# Mutations in a minibinder against a PadR domain protein

The target was a bacterial transcription regulator PadR N-terminal domain-containing protein, possibly a single domain of it.

Target sequence: MPKPKPDAFLPLKSNWFHILICLVEGEQHGYGIMLDVLERSGGKVRLWPATLYGSLKRLIEKGLIAESGERPAPELDDARRRYYKLTPLGRQVLDLESQRLKDLVRVLDARRRQEARS

Starting minibinder sequence: SLDEIVEEILEAMEEDNDIELSYAFRQAAFRVVRRNRRRIYRRARSEEEAAELVEEIIWFVYDQMQR

All structures and changes in binding described here were predicted by computer, and none was measured experimentally.

1. Arg39Tyr, in the binder's second helix, left computed binding about the same. Arg39 had formed a salt bridge with target Asp77 and lain against target Glu75, hydrogen bonding to its backbone. The tyrosine could not be placed reliably, so it was unclear what replaced these contacts. The starting design remained the reference, the best design so far and the basis of the next variant.

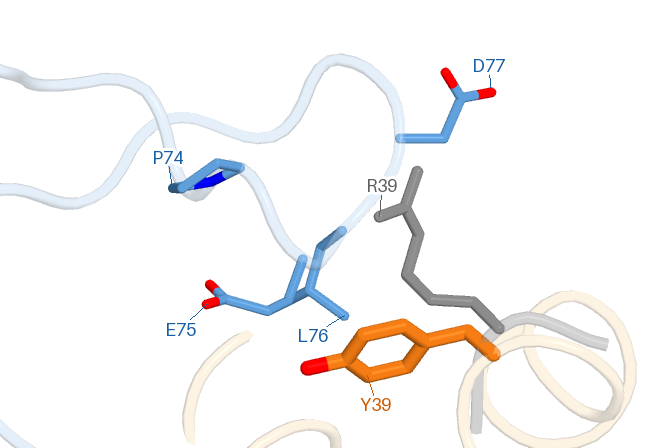
Arg39Tyr is shown with the old side chain in gray, the new one in orange and target Pro74, Glu75, Leu76 and Asp77 in blue. Each close-up shows one of several predicted models, with close polar atoms joined by dashes; the text goes by what most predictions agree on, which may be fewer bonds.

2. Asn17Asp+Phe60Tyr raised computed binding. In helix 1, Asn17 had only rested against target Trp48. Asp17 kept that contact, reached target Ala50, and hydrogen bonded to the backbone of Ala50 and Thr51 and to the Thr51 side chain. Binder Ile19 also gained contact with Ala50. In helix 3, Tyr60 touched target Leu76 and Ala79, as the phenylalanine had. A carboxylate suits the exposed backbone amides at the start of a target helix, which made Asp17 a plausible contributor, but neither mutation was tested alone. Both entered the reference.

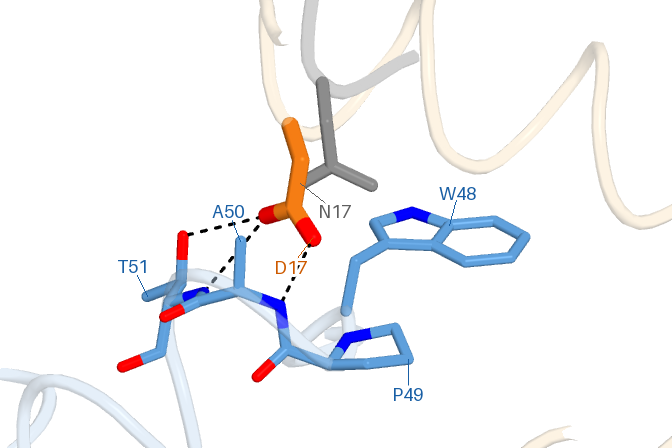
Asn17Asp is shown beside target Trp48, Pro49, Ala50 and Thr51.

3. With Glu56Tyr, computed binding fell sharply. Glu56, in helix 3, had lain against target Tyr31, Glu75 and Arg81, forming a salt bridge with the arginine despite the nearby negative charge of Glu75. Losing that ion pair or accommodating a bulky ring may have been costly, although the tyrosine's position was too uncertain to tell. The reference kept Glu56.

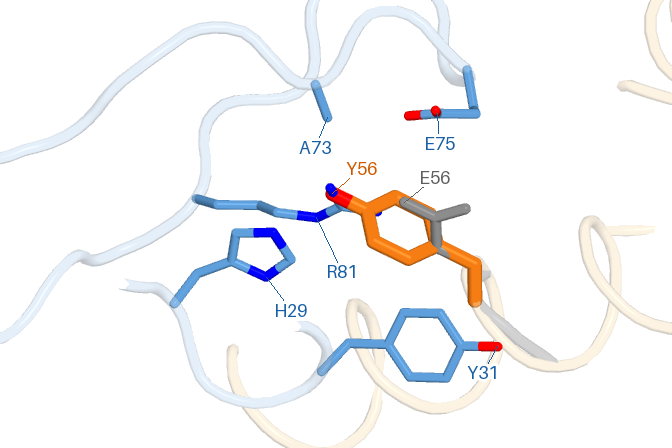
Glu56Tyr is overlaid on the earlier design's pose, near target Tyr31, Glu75 and Arg81.

4. Arg67Asp, at the binder's C terminus, made no appreciable difference to computed binding. Arg67 had no persistent target contact in the reference, and the aspartate only grazed target Arg82. Binder Asp63 rearranged its hydrogen bonding with Arg82, while binder Arg39 lost a bond to the backbone of target Pro74. The charge reversal was not retained.

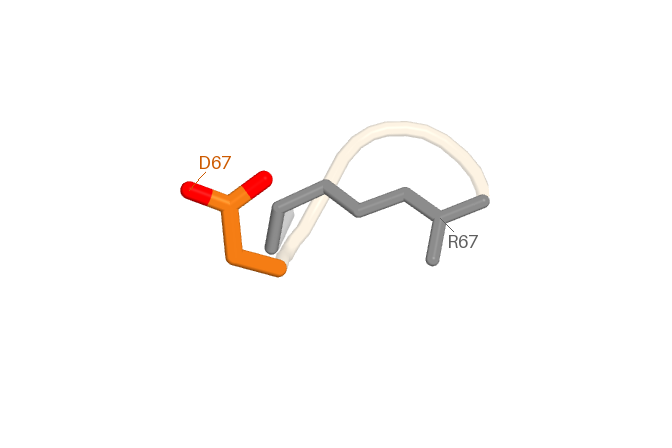
Arg67Asp is shown with no target residue near enough to draw.

5. Met13Phe, in helix 1, sent computed binding up. Both side chains lay against target Trp48 and Pro49, but a rigid aromatic ring may have fitted the indole and proline rings better than flexible methionine did. Elsewhere, the backbone of binder Gln66 gained a hydrogen bond to target Arg82. Binder Asp16 and Glu55 lost their respective hydrogen bonds to target Trp48 and Tyr31, and binder Trp59 lost contact with target Leu47. This variant became the reference.

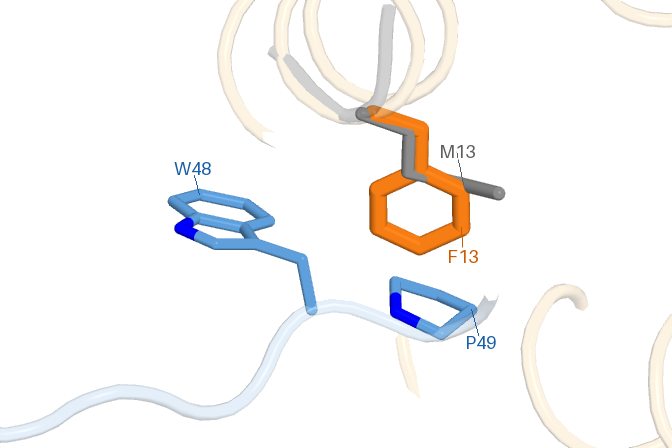
Met13Phe is shown with target Trp48 and Pro49.

6. Ala12Met+Glu56His lowered computed binding. Met12, in helix 1, touched target Trp48 just as alanine had. His56 stayed against target Tyr31 and Glu75 but exchanged the salt bridge to target Arg81 for a hydrogen bond. Target Arg82 lost its bond to binder Gln66 and met binder Arg67 instead. Together with Glu56Tyr, the result suggested that negative charge mattered at position 56, though a cost from Met12 could not be excluded. Both mutations were dropped.

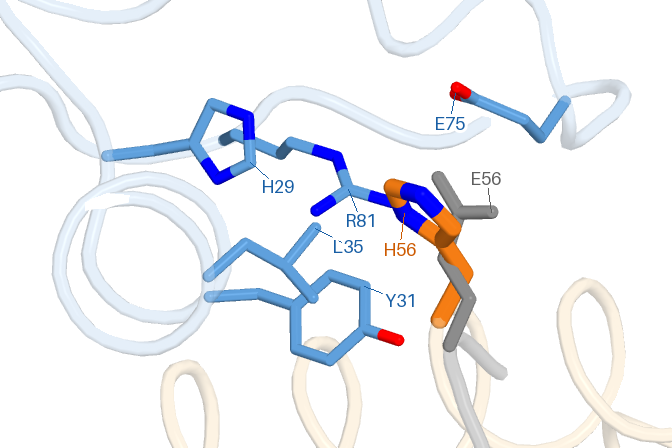
Glu56His is shown among target residues including Tyr31, Glu75 and Arg81.

7. After Trp59Phe, computed binding rose. This helix 3 residue occupied a largely hydrophobic patch formed by target Tyr31, Met34, Trp48, Pro49, Leu52 and Tyr53. Phenylalanine kept these partners, gave up target Gly30 and added a hydrogen bond from its own backbone to Tyr53. The smaller ring may have let helix 1 settle closer, since binder Ile9 now touched Trp48, Asp16 regained its bond to Trp48, and Phe13 reached target Ala50. Binder Ile19 lost its packing against Ala50, and binder Arg39 and Glu56 each lost an interaction with target Glu75. Phe59 was carried forward.

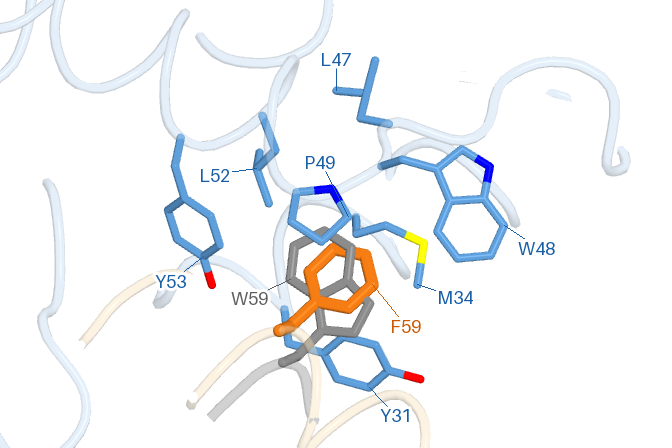
Trp59Phe is shown with target Tyr31, Met34, Leu47, Trp48, Pro49, Leu52 and Tyr53.

8. Glu52Lys, in helix 3, left computed binding essentially level. The hydrogen bond to target Tyr31 came from the binder's backbone and survived the charge reversal. Lysine added a contact with target Leu35 to no evident benefit, and the reference stood.

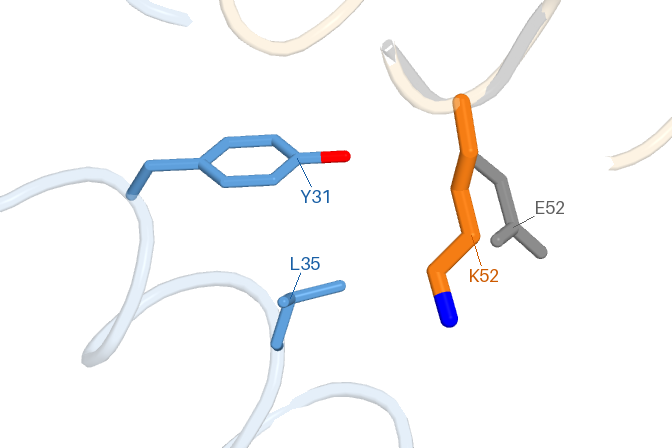
Glu52Lys is shown next to target Tyr31 and Leu35.

9. With Glu8Arg, computed binding held steady. Neither side chain at this helix 1 position made lasting contact with the target, which probably explained why either charge was tolerated. The reference kept Glu8.

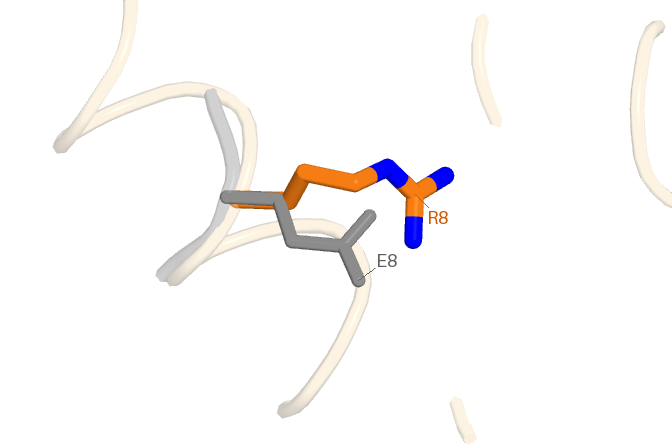
Glu8Arg is shown without target residues, none being within drawing range.

10. Arg39Lys had little effect on computed binding. Arginine had lain along target Glu75, Leu76 and Asp77. Lysine kept the Glu75 contact, formed a salt bridge with Asp77 and hydrogen bonded to the backbone of target Pro74. Polar contacts on a loop often compete with water, which may be why these brought no net gain. The mutation was not adopted.

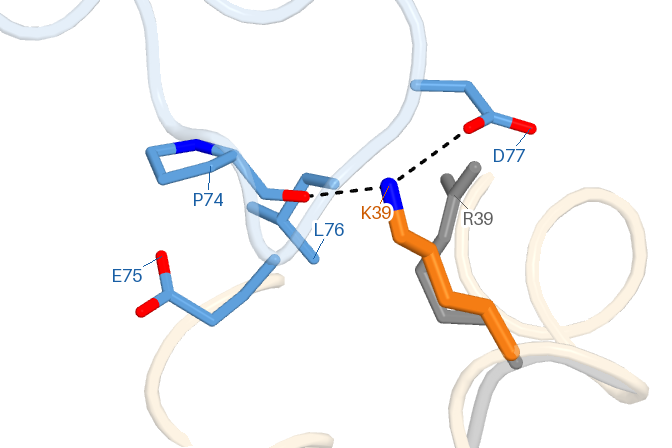
Arg39Lys is shown alongside target Pro74, Glu75, Leu76 and Asp77.

11. Ile19Tyr, in the loop after helix 1, drove computed binding down steeply. Isoleucine had only brushed target Ala50, whereas tyrosine pressed against it. Meanwhile, binder Phe13 lost Ala50, binder Ile9 lost target Trp48, and binder Asp17 lost its bond to the backbone of target Thr51. The larger ring appeared to gain its contact by displacing helix 1, and Ile19 stayed in the reference.

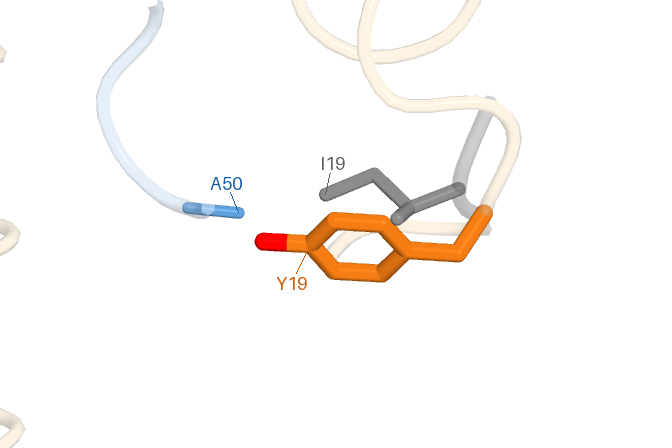
Ile19Tyr is shown with target Ala50.

12. Asp16Met reduced computed binding. Methionine still lay against target Trp48 from helix 1 but lacked the aspartate's hydrogen bond to it. Binder Ile9 parted from Trp48, binder Ile19 replaced Phe13 against target Ala50, and the backbone of binder Glu52 lost its bond to target Tyr31. Either these changes or the loss of charge could have been responsible. The variant was set aside.

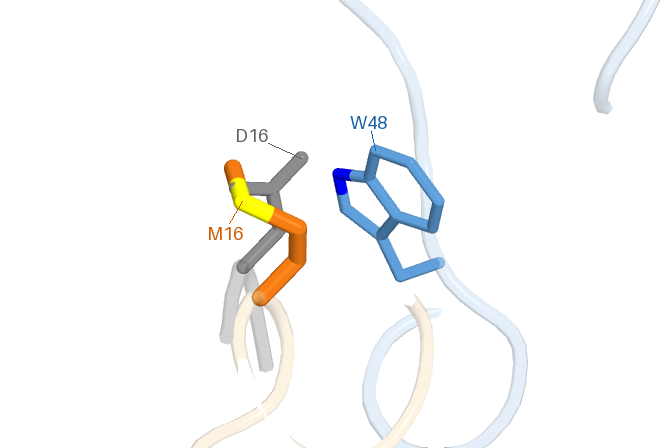
Asp16Met is shown beside target Trp48.

13. With Asp16Glu, computed binding went up. Like methionine, glutamate touched target Trp48 without hydrogen bonding to it, and binder Ile9 again lost its Trp48 contact. The missing bond alone was therefore unlikely to explain the methionine result. Position 16 seemed to prefer an acidic side chain, although the contacts did not reveal why the longer one did better. Glu16 joined the reference.

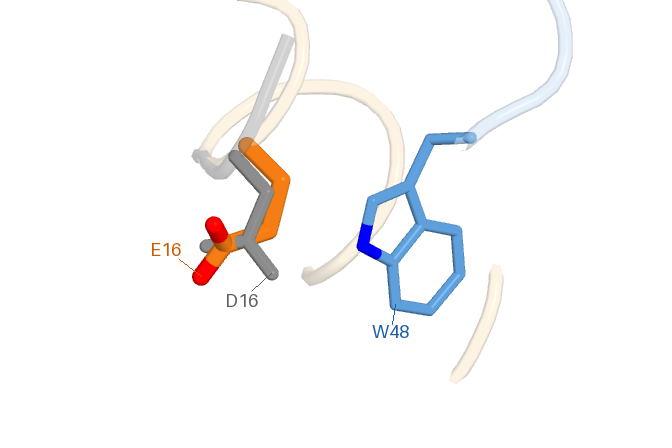
Asp16Glu is shown beside target Trp48.

14. Arg45Lys brought computed binding down. Neither residue, in the loop between helices 2 and 3, engaged the target consistently, so the contacts offered no explanation. Arg45 was kept.

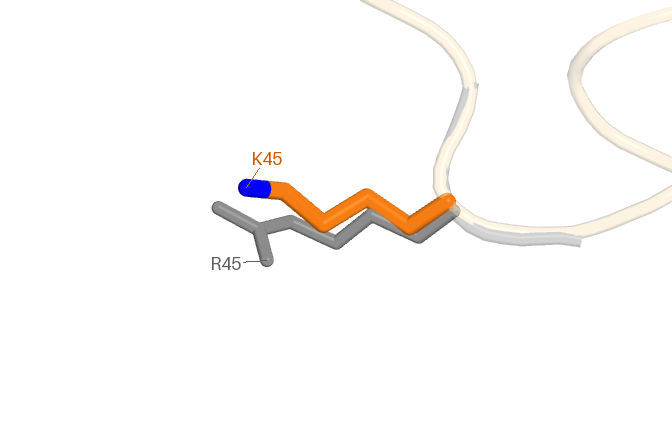
Arg45Lys is shown with no target residue close enough to include.

15. Met65Phe, near the end of helix 3, also decreased computed binding. Neither side chain had a stable target partner, and the only new contact, between binder Ile19 and target Ala50, did not clearly account for the decline. The reference was unchanged.

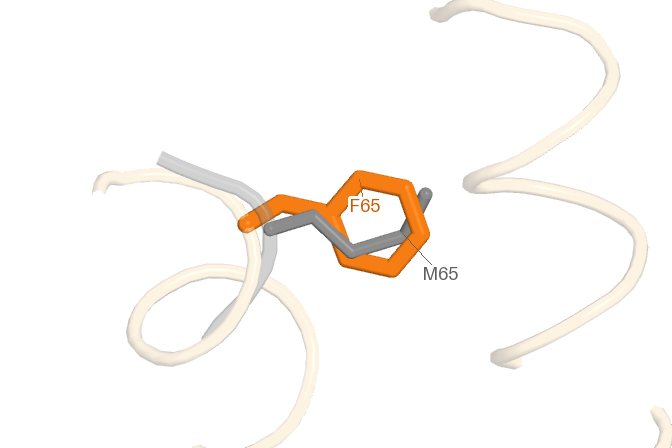
Met65Phe is shown with the target too distant to be drawn.

16. Arg39Lys, now made in the reference containing Glu16, again left computed binding about where it was. Arginine had touched target Glu75 and Leu76. Lysine kept Glu75 and once more formed a hydrogen bond to the backbone of target Pro74 and a salt bridge with target Asp77. This suggested that the exact contacts at position 39 mattered little, and arginine was retained.

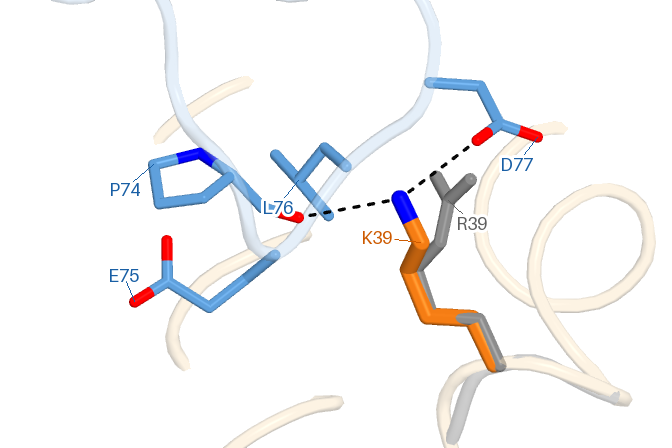
Arg39Lys is shown near target Pro74, Glu75, Leu76 and Asp77.

The best design was variant 13, which carried Met13Phe+Asp16Glu+Asn17Asp+Trp59Phe+Phe60Tyr. Its computed binding was far above that of the starting design, and its interface was predicted with confidence.

Final minibinder sequence: SLDEIVEEILEAFEEEDDIELSYAFRQAAFRVVRRNRRRIYRRARSEEEAAELVEEIIFYVYDQMQR

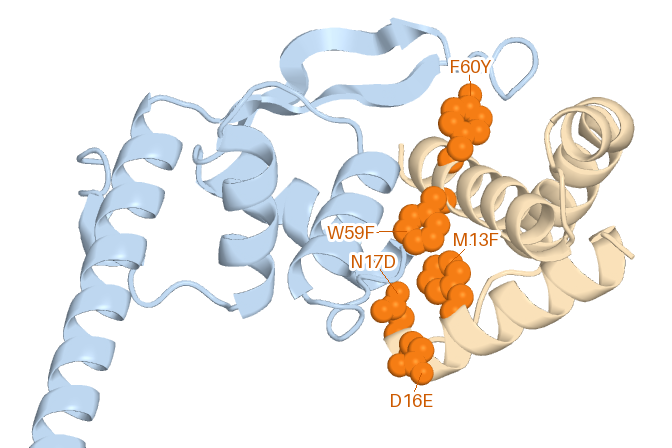
The final complex is shown with the target in pale blue, the binder in pale orange and the side chains that differ from the start as orange spheres.

The predictions favored a binder that enclosed the target segment from Trp48 to Tyr53 with helices 1 and 3. Phenylalanine was preferred at binder position 13, against target Trp48 and Pro49, and at position 59, in the patch extending to target Tyr31 and Met34. Glutamate was the best residue tried at position 16. Asp17, bonded to target Ala50 and Thr51, was favored jointly with Tyr60, which in the final model touched target Leu76 and Ala79 and bonded to the backbone of Arg80. Binder Glu55, Glu56 and Asp63 paired with target Arg46, Arg81 and Arg82, respectively, though of these three only position 56 was varied.

The predictions disfavored tyrosine at binder position 19, methionine at 16 and both variants that removed the acid at 56, as well as Lys45 and Phe65 for reasons that remained unclear. The substitutions tried at positions 8, 39, 52 and 67 changed little. Overall, computed binding appeared to depend more on well-sized aromatic rings and well-placed carboxylates than on extra contacts at the rim.